Student: The target is the ferrous iron uptake system component FeoA from Cyclobacteriaceae: MTADQLKISHSAIIEDLIDSPLKVNLMELGFLPGKKITLQFKAPSNGPLAFLIENTLLALRKQEAALLQVKIIS

The starting nanobody, numbered sequentially along its chain, is: EVQLVESGGRLVRTGGSLRLSCAASGFISSIPLTGWFRQAPGKEREVVAAIFFPDGTTWHADSVKGRFTISRDNAKNTVYLQMNSLKPEDTAVYYCAANRREGPLEWFRNYWGQGTQVTVSS

Here is the predicted structure of the unmutated complex.
């Protein structure tokens, strides 16, 4: 599944990043294979998603979060 | 260049209140998310509250829900954390952080302040 499909307060491990022009930018922000992410909350109406990663919050748009392949852990 | 400066941390007694401020300077018109974090001695940094800047949607951690309130003042580029009913376990260095979008792909960097100490005595 991809990170945009995560439910609020659920966590996952990043397995891979889908090839895209944004891949390097996502990796520079810390979205790397093996890292745990949690969806903390999201804005309404397909607004951005706030992910906790490495004890910080980063906002991603839905299409950006869809570039992260993840495995749910809770 | 975005700079964040926290202020307002001090020593207070259990049950007291404080308001922390996070003032942003530089180019911040594209910041979508600001949050408050805290780090107690010997513990990992944790997020306590966050706000989406454009629409004002907020989130608070369960440990502070009902006691802490994040808010914003768009005219001053400032985010606040109102802290009520303070407990000794709230003792920590409090940091604000902001995401700023920049660059040709509209990706952003995470910016951190220097921190402000909050100490809650018995």
């Amino acid at each position: 599944m991809t990170a945009d499909q995560l439910k609020i307060s659920h966590s996952a491990i990043i397995e891979d990043l889908i090839d895209s022009p944004l891949k390097v930018n996502l990796m520079e922000l810390g979205f790397l294979p093996g890292k745990k992410i949690t969806l903390q909350f999201k804005a309404p109406s397909n607004g951005p998603l706030a992910f906790l990663i490495e004890n910080t919050l980063l906002a991603l748009r839905k299409q950006e979060a869809a570039l992260l392949q993840v495995k749910i852990i809770s | 260049e975005v700079q964040l400066v926290e202020s307002g941390g001090r020593l207070v007694r259990t049950g007291g209140s404080l308001r922390l401020s996070c003032a942003a300077s530089g180019f911040i018109s594209s910041i979508p998310l600001t949050g408050w974090f805290r780090q107690a001695p010997g513990k990992e940094r944790e997020v306590v509250a966050a706000i989406f800047f454009p629409d004002g949607t907020t989130w608070h951690a369960d440990s502070v829900k009902g006691r802490f309130t994040i808010s914003r003042d768009n005219a001053k580029n400032t985010v606040y954390l109102q802290m009520n009913s303070l407990k000794p376990e709230d003792t920590a260095v409090y940091y604000c952080a902001a995401n700023r979008r920049e660059g040709p792909l509209e990706w952003f960097r995470n910016y951190w302040g220097q921190g402000t100490q909050v100490t809650v005595s018995s």

Tutor: Every structure and outcome here is a computed prediction, not a laboratory measurement.

Student: The binder's Phe52, in CDR2, rests against the target's Phe41, Lys42, Ala43, Pro48 and Ala50. Does aspartate in its place give FeoA a stronger partner?

Tutor: No, a weaker one is predicted, so the starting design remains our baseline. The candidate has no reliable placement on the target. A small, charged side chain probably cannot replace a ring on this largely nonpolar patch.

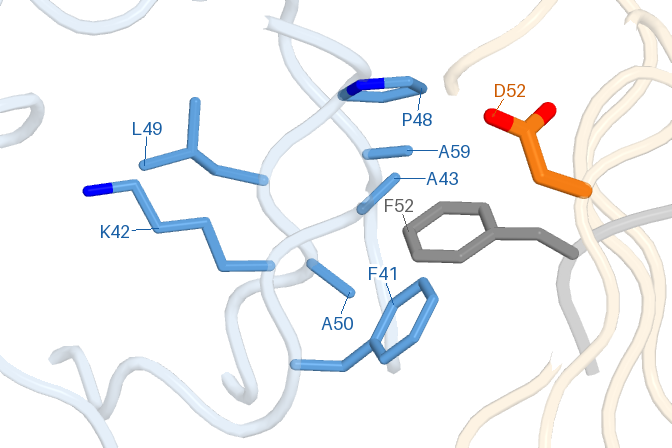
Aspartate (orange) in place of Phe52 (gray), with target residues in blue, including Phe41, Ala43 and Pro48. The close-ups each come from a single predicted structure, whose polar contacts are dashed; only those that persist from model to model count as bonds in the text.

Student: Imagine threonine in place of Arg100, a CDR3 residue with no consistent target contact. How does affinity compare?

Tutor: Predicted affinity is much higher, and this becomes the baseline. Threonine makes no lasting contact either, but the binder's Trp107 gains a hydrogen bond to the backbone of target Pro21, and its Phe108 reaches target Leu26. The binder's Arg101 also stops pressing against target Arg61. The benefit may come indirectly, through the loop's shape.

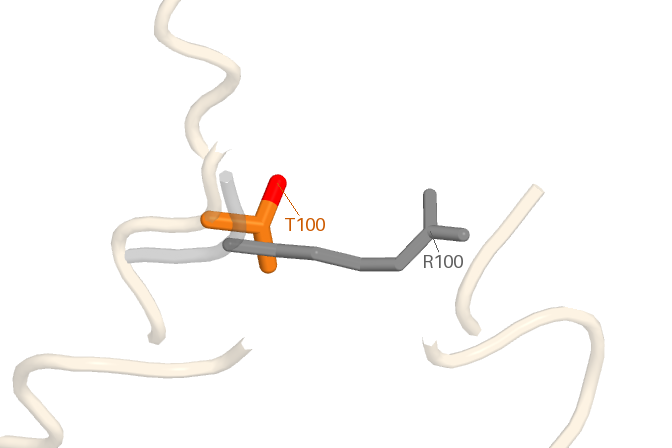
Threonine in place of Arg100, with no target residue near enough to draw.

Student: Phe108 in CDR3 touches the target's Asn25, Leu26, Leu29, Leu58 and Leu60. Will isoleucine there bind worse?

Tutor: No, it is predicted to bind far better, and joins the baseline. Ile108 keeps the backbone hydrogen bond to Asn25 but packs only against Leu29. The binder's Arg101 gains a hydrogen bond to the backbone of target Ala59, and its Asn110 meets target Leu58, though the bond to Pro21 goes. A smaller side chain may let the loop settle better.

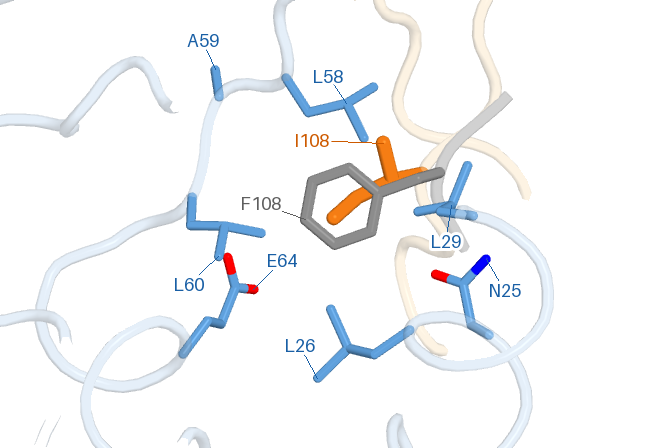
Isoleucine in place of Phe108, beside target Asn25, Leu26 and Leu29.

Student: In CDR3, Glu106 forms a salt bridge with target Arg61, and Ile108 touches target Leu29. Do methionine in place of Glu106 and tyrosine in place of Ile108 make a better or worse binder?

Tutor: A far worse one, by prediction. The salt bridge disappears, as does Arg101's bond to target Ala59, although tyrosine reaches target Leu60 and hydrogen-bonds to Glu64. The ring may displace the loop, but this candidate cannot separate the two mutations.

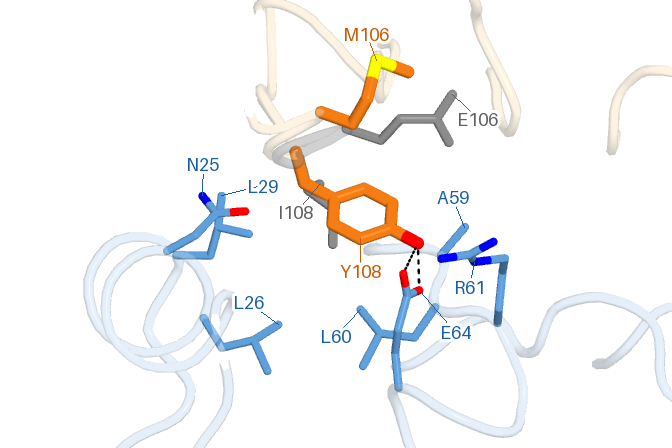
Tyrosine in place of Ile108 and methionine in place of Glu106, near target Leu29, Arg61 and Glu64.

Student: Asp55 in CDR2 grazes target Ala43 and Pro44, while Arg101 in CDR3 bonds to Ala59 and pairs with target Glu64. With threonine in place of Asp55 and aspartate in place of Arg101, is binding stronger or weaker?

Tutor: Much weaker in the prediction, with no dependable bound arrangement. Reversing the charge that faces Glu64 is the likelier cause, though neither mutation is tested alone.

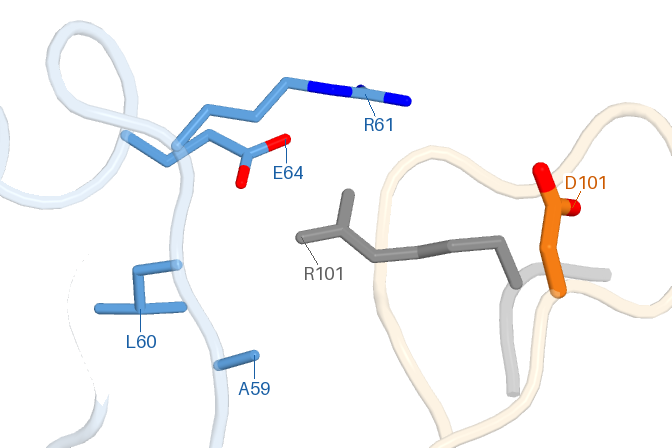
Aspartate in place of Arg101, laid onto the baseline's pose near target Ala59, Arg61 and Glu64.

Student: Leu33 in CDR1 sits against the target's Phe41, Leu57, Leu58 and Ala59. Does tryptophan in its place make a stronger partner?

Tutor: No, a far weaker one is expected, and no convincing complex emerges. The space against these target strands probably fits leucine but not a bulky double ring.

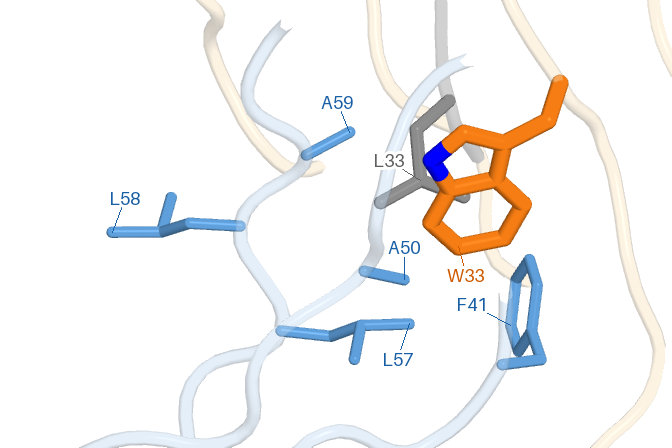
Tryptophan in place of Leu33, with target Phe41, Leu57 and Ala59.

Student: Suppose we have threonine in place of Pro32 in CDR1 and glycine in place of Pro54 in CDR2. Neither proline has a stable target contact. What happens to affinity?

Tutor: Computed affinity is higher, and both mutations enter the baseline. Thr32 just brushes target Ala59, Gly54 makes no regular contact, and the binder's Leu33 loses touch with target Leu58. The contacts do not explain the gain; removing one or both prolines may relax the loops.

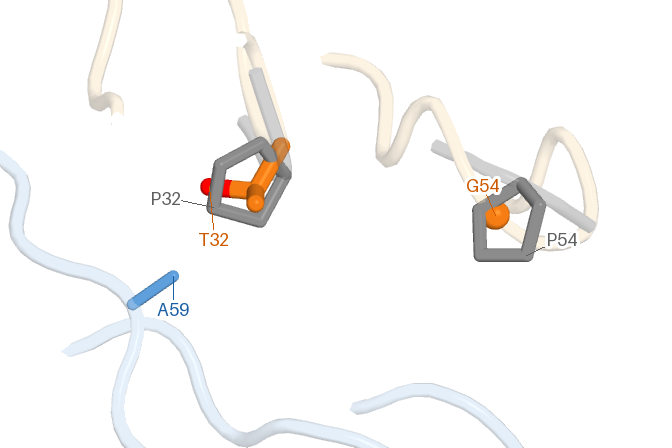
Threonine in place of Pro32 and glycine in place of Pro54, with target Ala59.

Student: Asn99 in CDR3 hydrogen-bonds to the backbone of target Leu57 and Ala59 and lies against Leu58. Is leucine in its place going to bind worse?

Tutor: Yes, far worse, as modelled. Leucine touches Leu58 and Ala59, but its side chain cannot form those hydrogen bonds. Despite some new contacts elsewhere, the binder's Leu33 also loses target Phe41 and Ala59. This stretch of target backbone seems to need a polar partner.

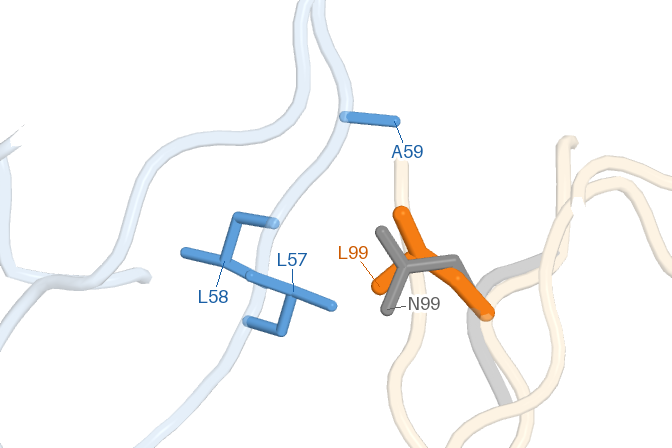
Leucine in place of Asn99, beside target Leu57, Leu58 and Ala59.

Student: The baseline's Leu33 touches target Phe41, Leu57 and Ala59, and its Asp55 skims Ala43 and Pro44. Is the binder better or worse with proline in place of Leu33 and serine in place of Asp55?

Tutor: It is predicted to be much worse. Serine keeps the same light contacts, but proline misses Phe41. The binder's Asn99 loses its bond to Ala59, and its Thr57 leaves Ala43. Proline's short reach and rigid backbone make it the main suspect.

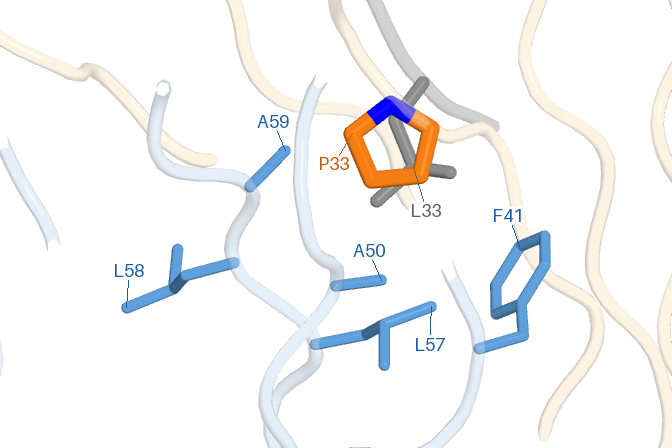
Proline in place of Leu33, with target Phe41, Leu57 and Ala59.

Student: What about only arginine in place of Asp55, at that glancing contact with target Ala43 and Pro44: stronger or weaker?

Tutor: Neither; predicted binding is on par, so the baseline stands. Arginine finds no lasting partner, which suggests that charge matters little at this edge.

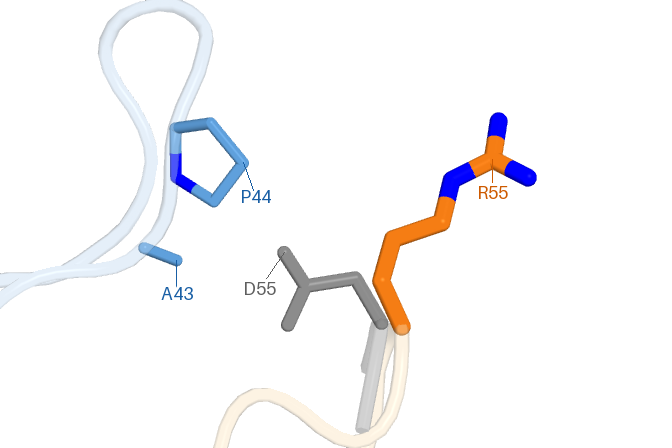
Arginine in place of Asp55, near target Ala43 and Pro44.

Student: Does lysine in place of Glu106, the binder's salt-bridge partner for target Arg61, give a stronger binder?

Tutor: No, an equivalent one is predicted, and Glu106 stays. Lysine loses the bridge and only grazes target Leu22. The bridge apparently adds little, perhaps because water competes for both charges.

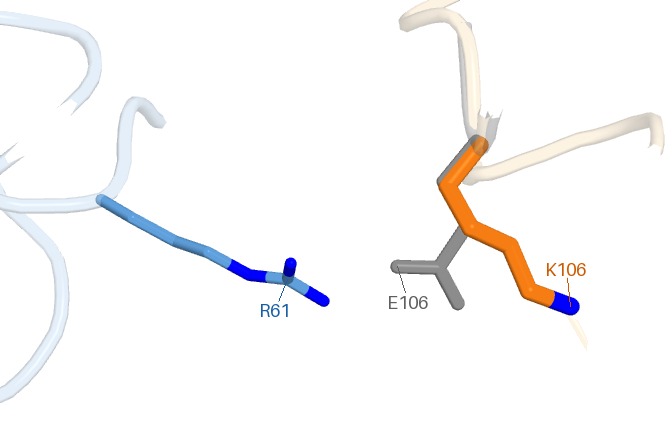
Lysine in place of Glu106, with target Arg61.

Student: Picture valine in place of Ile108, which touches target Leu29 and makes a backbone hydrogen bond to Asn25. How does affinity compare?

Tutor: Modelled affinity is roughly unchanged, and isoleucine stays. Valine keeps both interactions, so a compact, branched hydrophobic side chain seems sufficient.

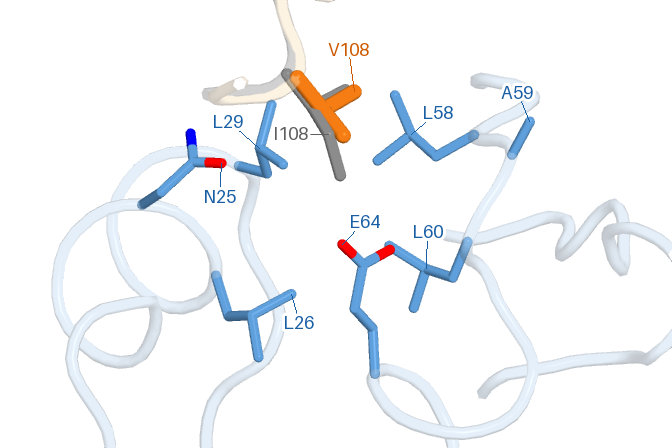
Valine in place of Ile108, beside target Asn25 and Leu29.

Student: In CDR2, Ala50 and Thr57 both touch target Phe41, and Thr57 also meets Ala43. Will tyrosine in place of the binder's Ala50 and methionine in place of Thr57 bind worse?

Tutor: Yes, predicted binding is far worse. Both still touch Phe41, with tyrosine reaching target Leu57 and methionine target Pro44. However, the binder's Leu33 loses Phe41 and Ala59, and its framework Phe37 loses target Thr56. Added bulk from either mutation may wedge the surfaces apart.

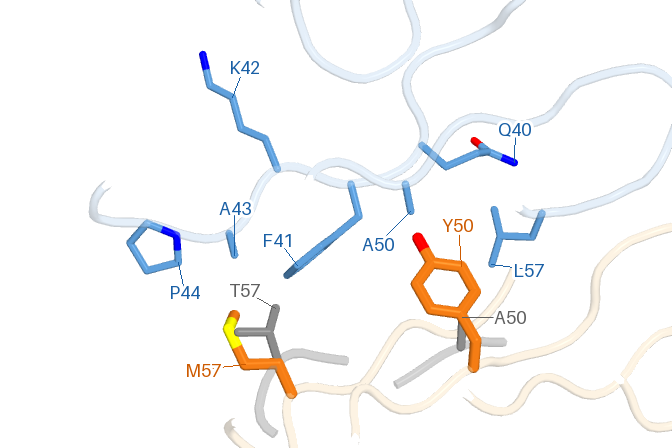
Methionine in place of Thr57 and tyrosine in place of binder Ala50, near target Phe41, Pro44 and Leu57.

Student: In CDR3, Pro104 has no persistent contact, while Ile108 meets target Asn25 and Leu29. Do glycine in place of Pro104 and arginine in place of Ile108 improve or worsen the binder?

Tutor: They greatly worsen predicted binding. Arginine keeps those contacts and forms a salt bridge with target Glu64, but sits near the target's positive Arg61. The binder also loses hydrogen bonds from Asn99 to target Leu57 and from Arg101 to target Ala59. Bulk and charge may unseat the loop, though glycine's flexibility could contribute.

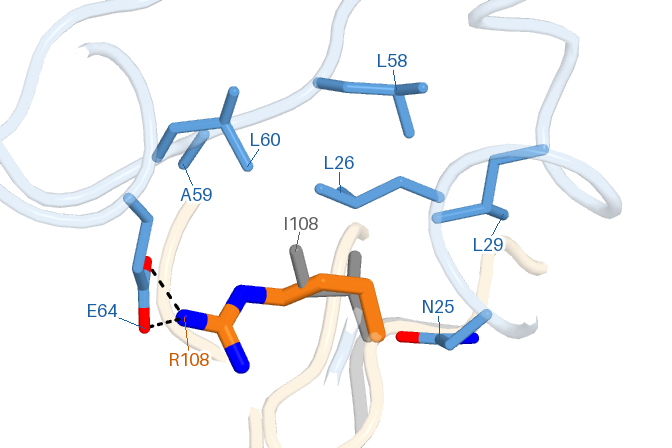
Arginine in place of Ile108, with target Asn25, Leu29 and Glu64.

Student: Ser29 in CDR1 has no regular target contact, and Asp55 brushes target Ala43 and Pro44. Is a candidate with phenylalanine in place of Ser29 and serine in place of Asp55 stronger or weaker?

Tutor: Neither; it is expected to bind about equally, and is not carried forward. The contacts are unchanged. Serine's apparent harmlessness here points further toward proline as the problem in their earlier pairing.

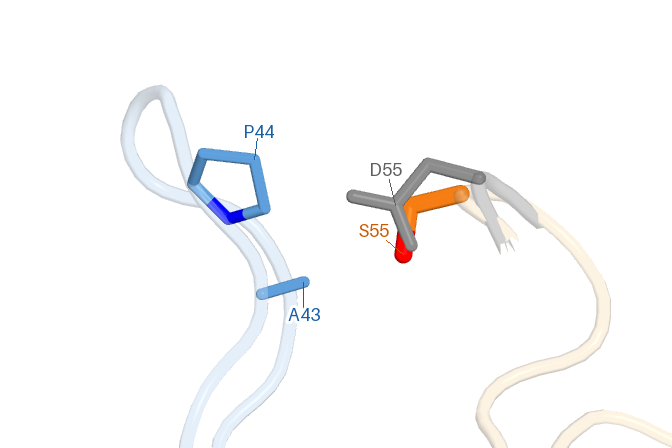
Serine in place of Asp55, near target Ala43 and Pro44.

Student: Returning to the salt bridge with target Arg61, does glycine in place of Glu106 make a stronger partner?

Tutor: No, a comparable one by prediction, so the baseline holds. Glycine gives up the bridge and only skims target Leu22, again suggesting that this charge pair is dispensable.

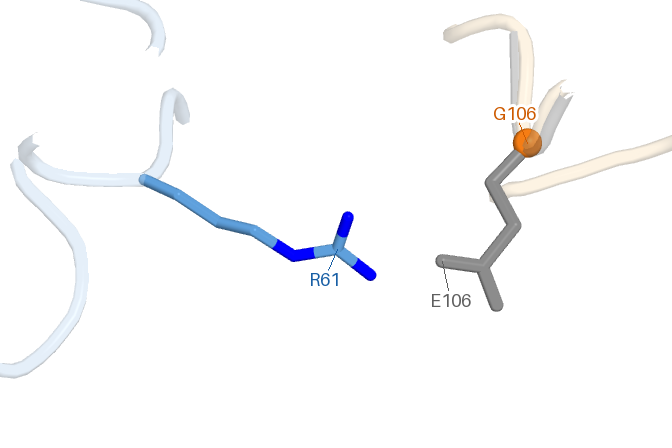
Glycine in place of Glu106, with target Arg61.

Student: Which design is best overall?

Tutor: The one with threonine in place of Pro32 and of Arg100, glycine in place of Pro54, and isoleucine in place of Phe108. It is predicted to bind far better than the start: EVQLVESGGRLVRTGGSLRLSCAASGFISSITLTGWFRQAPGKEREVVAAIFFGDGTTWHADSVKGRFTISRDNAKNTVYLQMNSLKPEDTAVYYCAANTREGPLEWIRNYWGQGTQVTVSS

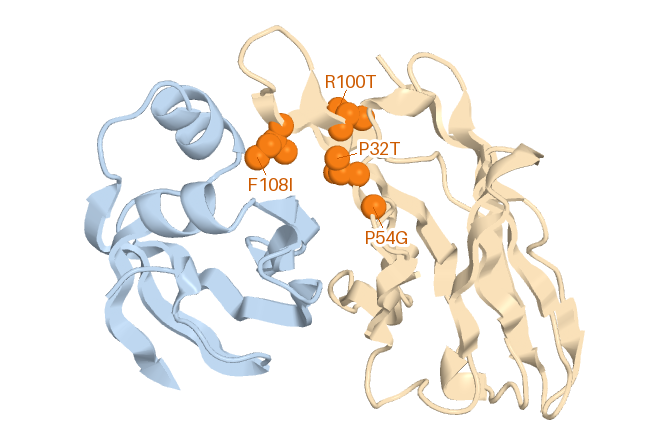
The final complex, with the target pale blue, the binder pale orange and side chains that differ from the start as orange spheres.

Student: What does this target want from a binder?

Tutor: The predictions favor close nonpolar packing around target Phe41, with the binder supplying an aromatic ring at 52 and a medium-sized leucine at 33. They favor the binder's polar Asn99 bonding to the backbone of target Leu57 and Ala59, and its positive Arg101 facing target Glu64. Against the target helix carrying Asn25 and Leu29, they prefer compact isoleucine or valine at binder position 108, next to Trp107. Loop residues with little contact matter too: threonine is favored at 100, as is the pair Thr32 and Gly54.

Binder positions 55 and 106 tolerate several substitutions, even charge reversal. The predictions argue against aspartate at 52, tryptophan at 33, leucine at 99 and large side chains at 108. Less certainly, because the mutations come in pairs, they disfavor proline at 33, aspartate at 101, and enlarging 50 and 57 together.